Fitting a helical minibinder to an RsbRD N-terminal domain

A protein surface that mixes nonpolar side chains with charged ones sets a binder two chemical tasks: to cover the greasy groups, and to leave the charges with either water or a partner. The site studied here, formed by helices and a connecting loop, was of this kind. It belonged to an RsbT co-antagonist protein RsbRD N-terminal domain-containing protein from Acidobacteriota.

Target sequence: MIMAYRFVRLIETHSEGLAKALRKKIENCPKLVDYHNVPAEELTERVYEVYRHLGEWLLGKTEADIEQRYSAIGKKRAQQGVPSCQVTWTICLVKENLWDYLKQESVIERPAEIFGELEVLELLDQFFDRAIYYAAVGHEQARVEMAQVAIHS

Starting minibinder, 83 residues: SEFEREKRRAERRARRLAREVAENPNMSIEELERLIAEAEEILLWYIRNFKNLEWSDVRMMKAAAEPLMILQERLREARRRQQ

All structures and effects described here came from a structure prediction model, and real binding may differ.

The binder faced the target with its second and third helices and the loop between them. On helix 2, E40, L43, L44 and I47 gathered around target P111, while F50 lay against target F7, W99 and K103. On helix 3, W55 and V58 met target W99 and L121, and the following turns covered target L118 and F115. Each candidate was made from the best design so far, the incumbent, and compared with it. Mutated positions always refer to the binder.

The first candidate combined I to W at position 47, E to Y at position 54 and V to W at position 58. Predicted binding was greatly reduced. I47 had nestled among target I108, E109, P111 and I114, V58 had rested on target W99 and L121, and the loop residue E54 had only grazed the site. The mutant could not be placed reliably. Two bulky indoles may have crowded the interface, but their effects could not be separated.

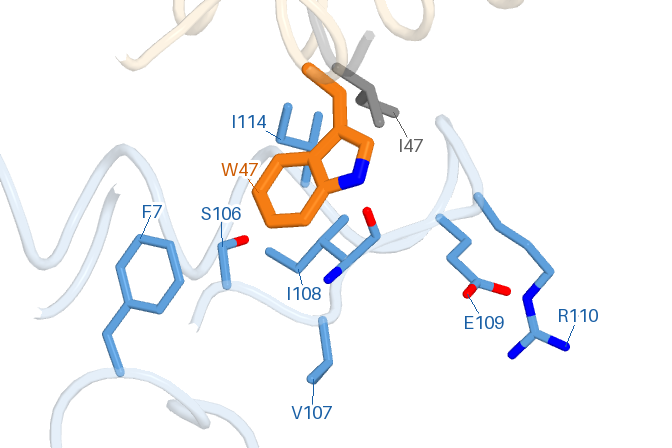
I to W at position 47, overlaid on the earlier pose, with the old side chain gray, the new one orange and target residues, including F7, I108 and I114, blue. Only one of the repeated predictions is pictured each time, with dashes for its possible hydrogen bonds; the text follows the consensus of the predictions, so the two can differ.

Changing Q to A at position 82 left predicted binding unchanged. Neither residue, at the far end of helix 3, made lasting contact with the target. A salt bridge appeared between binder K62 and target E119 without evident benefit, and the mutation was not kept.

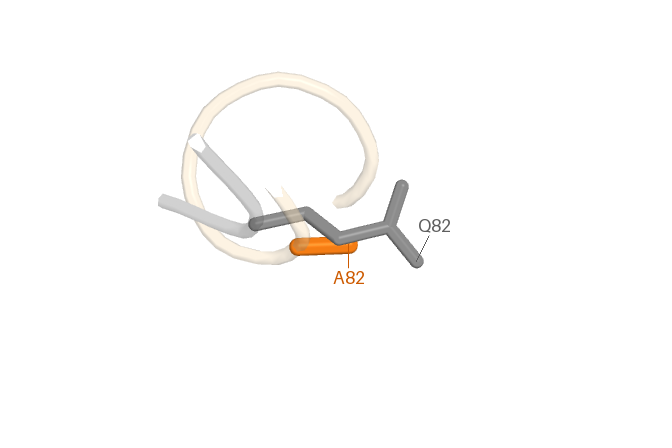
Q to A at position 82, with no target residue near enough to show.

The mutation K to L at position 51 was expected to reduce affinity sharply. K51, on helix 2, had only brushed target K103 and Q104, yet the mutant had no dependable placement. Such light contacts did not explain so large a loss.

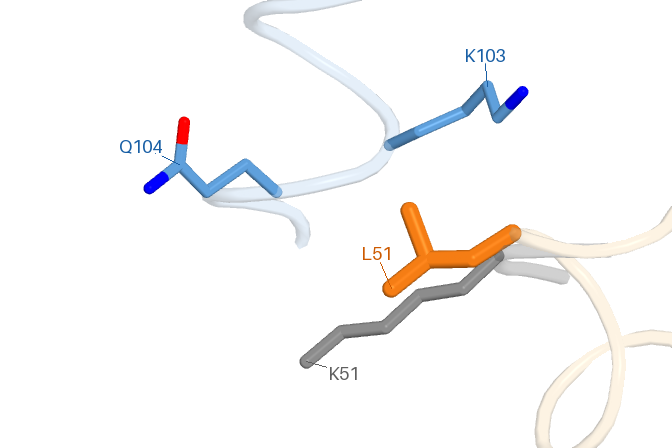
K to L at position 51, overlaid on the earlier pose beside target K103 and Q104.

With E to L at position 66, predicted binding stayed about the same. The helix 3 glutamate had lain against target F115, whereas leucine scarcely reached it. A greasier side chain near an aromatic ring thus brought no advantage, and the starting design remained the incumbent.

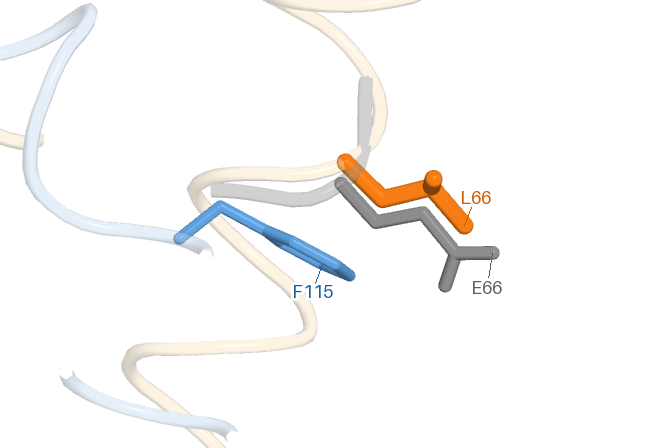
E to L at position 66, beside target F115.

The next candidate carried L to T at position 43, and predicted binding improved. Leucine had touched target P111 and I114, while threonine touched only P111. A smaller side chain may have let helix 2 settle more comfortably against the rigid proline ring, even at the cost of a contact. The T43 design became the incumbent.

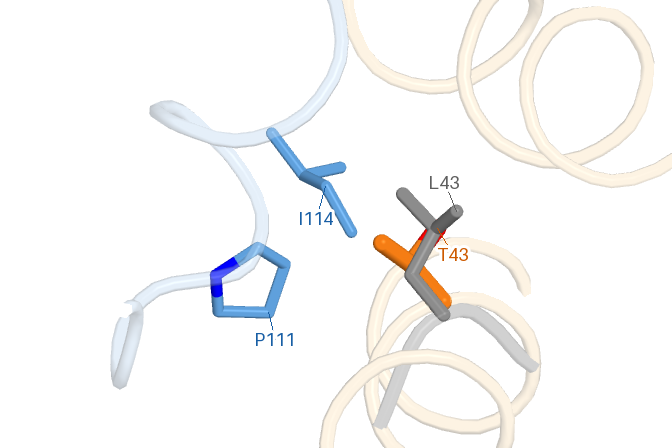
L to T at position 43, with target P111 and I114.

Together, L to A at position 35, A to V at position 63 and L to Y at position 68 were expected to enhance affinity. Positions 35 and 63 had no persistent target contact before or after. On helix 3, Y68 kept leucine's contact with target P111 and extended to A112. Aromatic rings often pack well against proline, making tyrosine a plausible contributor, although it was not tested alone. All three mutations were carried forward.

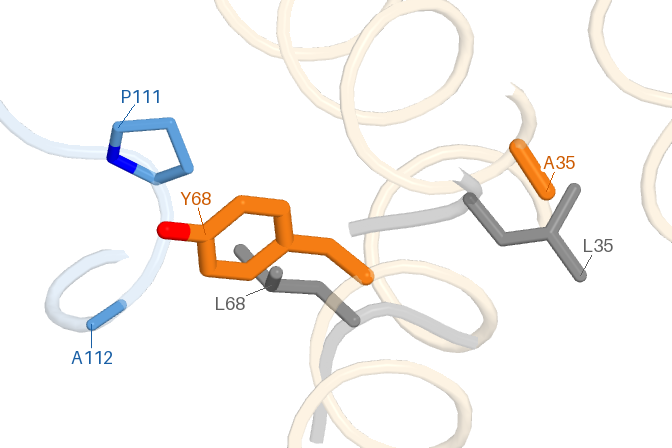
L to Y at position 68 and L to A at position 35, with target P111 and A112.

A candidate with R to E at position 15, E to D at position 40 and V to I at position 58 showed greatly reduced predicted binding. Position 15, on helix 1, stayed out of contact. The shorter D40 nearly lost target P111, while I58 still met target W99 and L121. Binder M61 gained target I114, but binder W55 lost the hydrogen bond it made in the incumbent to the backbone of target K95. This candidate alone could not show which mutation was responsible.

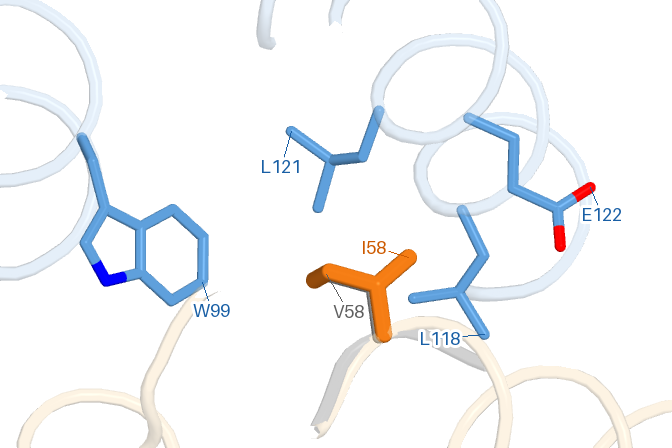
V to I at position 58, among target W99, L118, L121 and E122.

Changing T to L at position 43 reduced predicted binding. Leucine regained target I114, but binder W55 lost its hydrogen bond to target K95, and binder K62 lost both its packing on target L118 and its salt bridge to E119. These losses on helix 3 suggested that extra bulk on helix 2 altered the seating of the whole binder. T43 was retained.

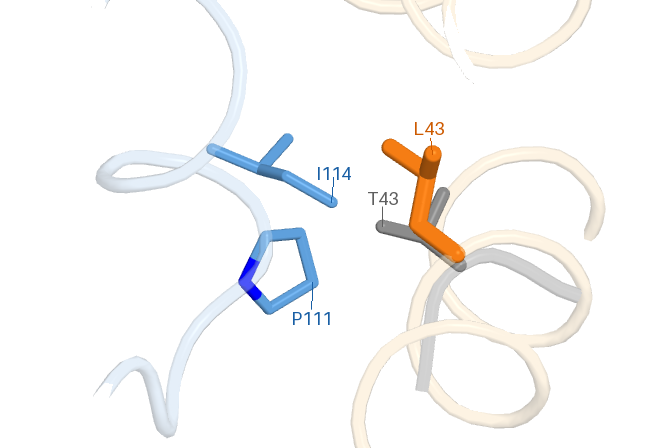
T to L at position 43, with target P111 and I114.

When E to M at position 4, L to D at position 44 and E to K at position 66 were combined, predicted binding fell steeply. Position 4 had no stable contact in either form. D44 gave up target P111, K66 gave up target F115, and neighboring contacts shifted, with binder Y68 leaving target A112. Losing cover over two nonpolar target residues was a likely cause.

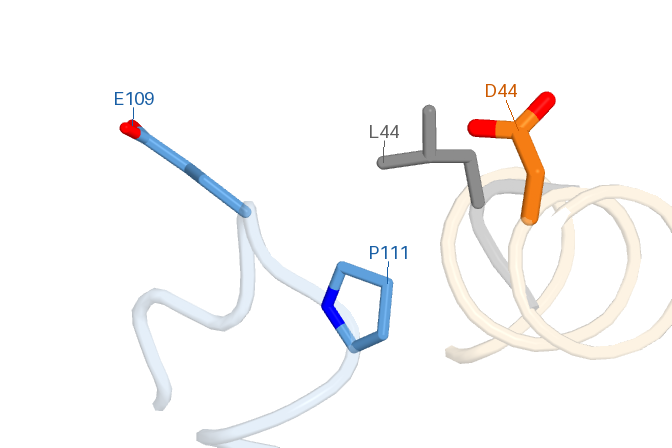
L to D at position 44, near target E109 and P111.

On its own, L to R at position 44 was expected to reduce affinity greatly. Arginine still lay against target P111 and added a hydrogen bond to the backbone of target E109, while binder K62 lost its salt bridge to target E119. Charges of both signs at position 44 had now accompanied large losses, suggesting that a hydrogen bond was poor compensation for a nonpolar side chain beside the proline.

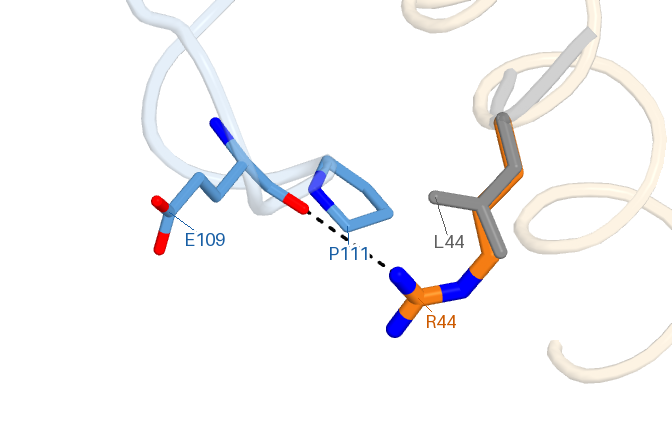
L to R at position 44, near target E109 and P111.

The single mutation E to D at position 40 reduced predicted binding. Aspartate kept the charge but, being one methylene shorter, hardly reached target P111, and the hydrogen bond from binder W55 to target K95 disappeared. Length therefore seemed to matter here. The loss was smaller than in the earlier triple mutant containing D40, implying that E15, I58 or their combination had done further harm.

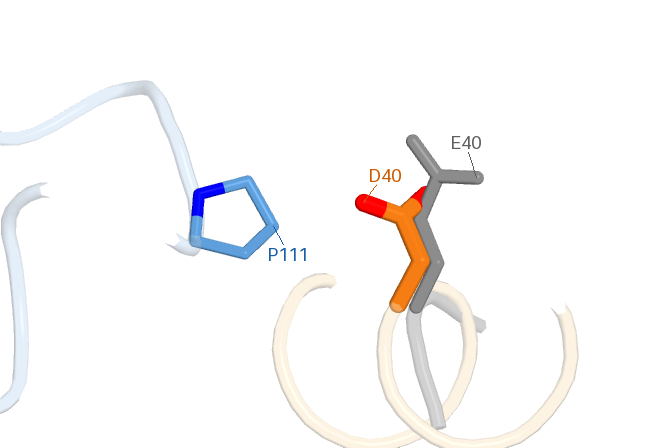
E to D at position 40, beside target P111.

After a change of E to Y at position 66, predicted binding was reduced. Tyrosine lay against target F115 as glutamate had, so the ring recruited no new partner. Meanwhile binder W55 lost its hydrogen bond to target K95, perhaps through a small shift of helix 3.

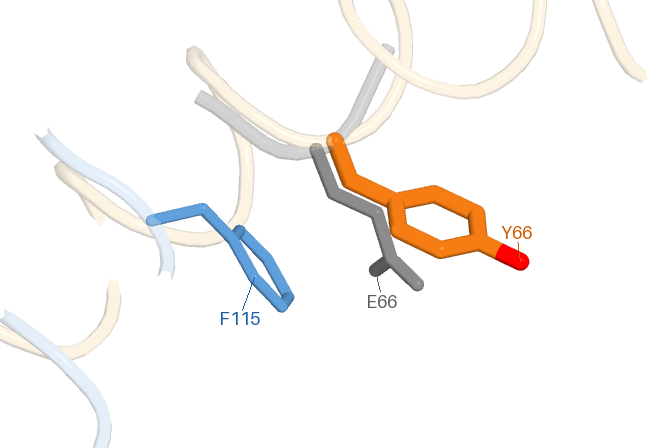
E to Y at position 66, beside target F115.

Another candidate joined T to L at position 43, V to L at position 63 and Y to L at position 68, and was expected to reduce affinity. L43 recovered target I114, L63 made no lasting contact, and L68 kept target P111 but lost A112. The hydrogen bond from binder W55 was again absent. Because L43 alone had been unfavorable, the result said little about the other two positions.

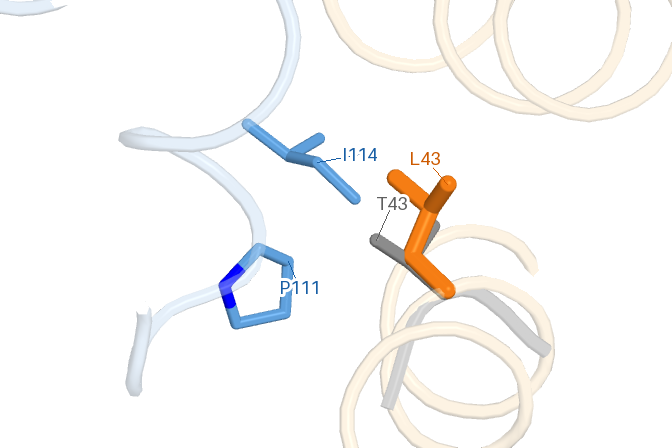
T to L at position 43, shown against target P111 and I114.

Substituting E to N at position 66 lowered predicted binding. The shorter, neutral asparagine only skimmed target F115, and binder W55 lost its bond to the target K95 backbone. Weaker contact with F115 could not be the whole explanation, since leucine had also made little contact without penalty, albeit in the starting design. E66 stayed.

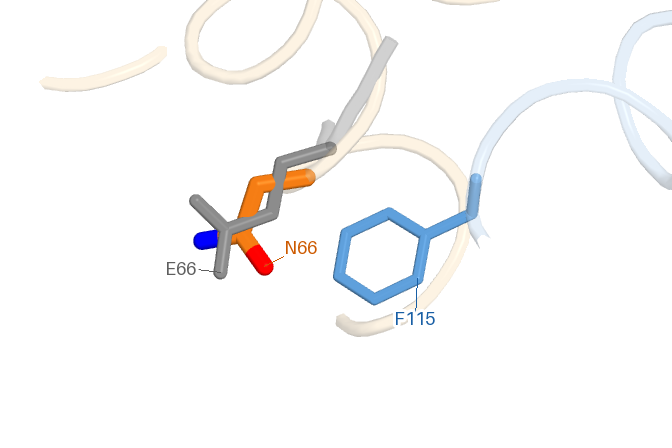
E to N at position 66, beside target F115.

Tested alone, I to W at position 47 greatly reduced predicted binding. In the incumbent, isoleucine fitted against the target stretch from I108 to P111 and against I114. Tryptophan kept target I108 and I114 but exchanged E109, R110 and P111 for F7 and E117. The backbone of binder L53 also lost its hydrogen bond to target K103. The indole was apparently too large for the niche beside the target loop, which may also have hurt the first candidate.

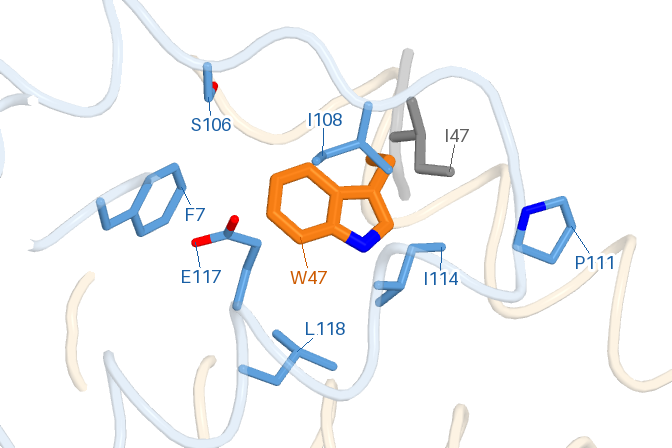
I to W at position 47, among target residues including F7, I108, P111, I114 and E117.

The combination of F to D at position 50, L to V at position 53 and R to K at position 59 was expected to reduce affinity severely. F50 had been surrounded by target F7, W99, K103 and S106, the L53 backbone had bonded to target W99 and K103, and R59 had lightly touched target E122. No reliable complex emerged for the mutant. Putting a carboxylate in place of a ring among aromatic neighbors was the most obvious chemical cost, though the branched valine could also have disturbed the loop.

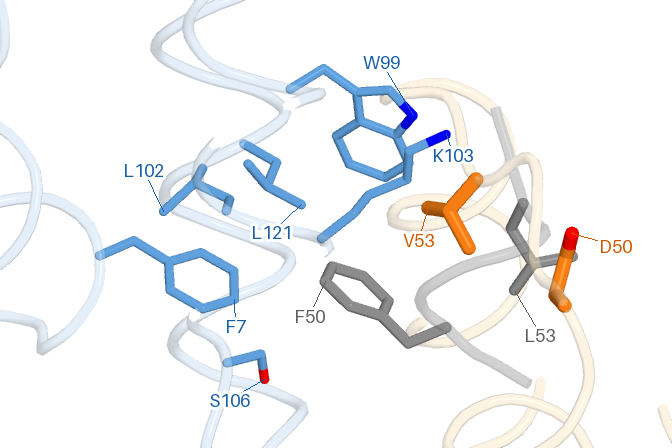
F to D at position 50 and L to V at position 53, overlaid on the earlier pose near target residues including F7, W99 and K103.

With I to D at position 47, predicted binding dropped sharply. Isoleucine had packed along the target loop and against I114, whereas the aspartate mutant could not be positioned with confidence. Burying a charge there would probably carry a high cost in lost hydration. Taken with the tryptophan result, this pointed to a need for both nonpolar character and moderate size.

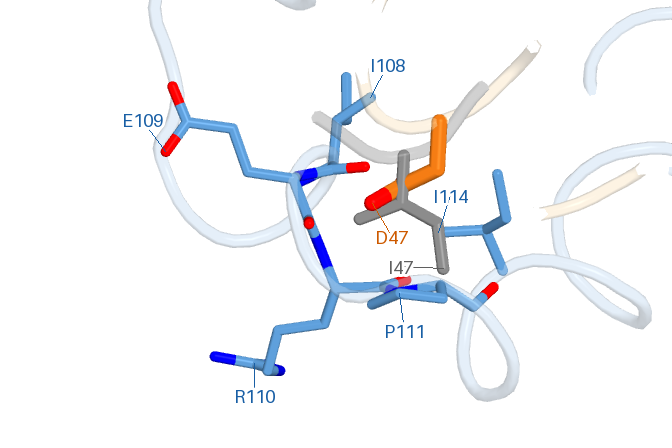
I to D at position 47, with target I108, E109, R110, P111 and I114.

For a candidate carrying T to L at position 43, Y to L at position 68 and E to R at position 73, predicted binding was reduced. L43 added target I114, L68 kept target P111 but no longer reached A112, and position 73, on helix 3, had no lasting contact with either side chain. Binder W55 lost its hydrogen bond to target K95, and binder K62 lost its packing on target L118 and its salt bridge to E119. The same losses had followed L43 alone, so that mutation may have been enough to account for the result.

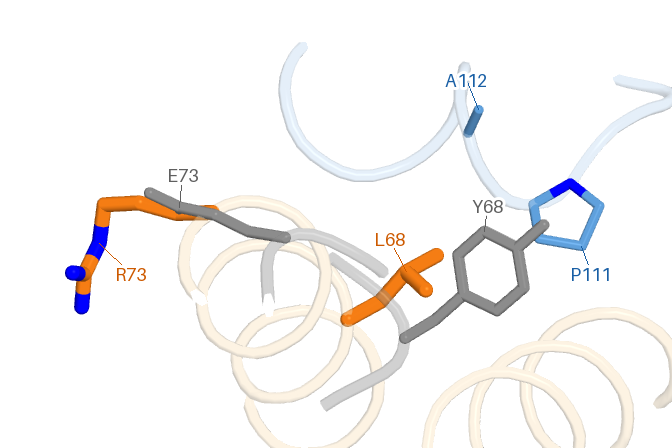
Y to L at position 68 and E to R at position 73, with target P111 and A112.

The mutation L to M at position 53 improved predicted binding. This loop residue made the same backbone hydrogen bonds to target W99 and K103 before and after. Elsewhere, binder M69 gained target A112 and binder I47 lost target P111. The contacts gave no clear reason for the gain, although the flexible, unbranched methionine may have eased the fit of the loop. The mutation was kept.

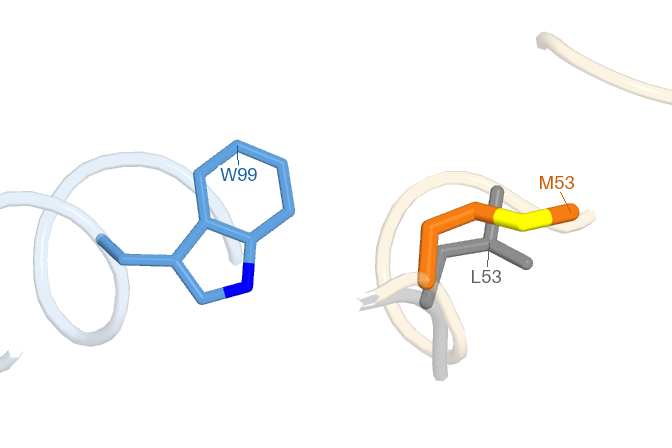
L to M at position 53, beside target W99.

That candidate was the best design overall. It differed from the start by A35, T43, M53, V63 and Y68, its interface was modelled with confidence, and its predicted binding was greatly improved over the starting design.

Final sequence: SEFEREKRRAERRARRLAREVAENPNMSIEELERAIAEAEEITLWYIRNFKNMEWSDVRMMKVAAEPYMILQERLREARRRQQ

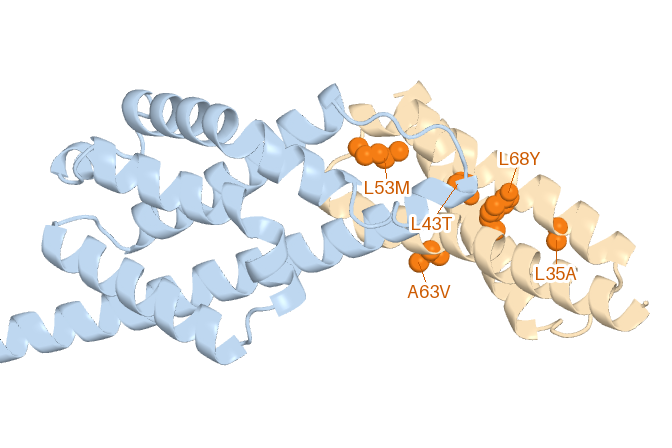
The final complex, with the target pale blue, the binder pale orange and the side chains that differ from the start as orange spheres.

The predictions favored a binder that covered three neighboring patches. Around target P111 and the preceding loop, they favored the small threonine at position 43, nonpolar side chains of moderate size at 44 and 47, and glutamate over aspartate at 40. Tyrosine at 68 reached target P111 and A112, though its separate benefit remained unproven. Around target W99 and L121, the best design used aromatic rings at 50 and 55, a compact valine at 58, and methionine at 53 in a loop that bonded through its backbone. The hydrogen bond from binder W55 to target K95 was missing in many of the poorer candidates. Over target F115 and L118, binder M61, K62, A65, E66 and M69 supplied packing, with K62 also pairing with target E119 and E122.

The predictions argued against a charge at position 44, a charge or a large ring at 47, leucine at 43 or 51, and tyrosine or asparagine at 66. Aspartate at 50 and larger residues at 58 were also suspect, but were seen only alongside other mutations. On this surface, an added local contact was not expected to enhance affinity when it came at the expense of the fit elsewhere.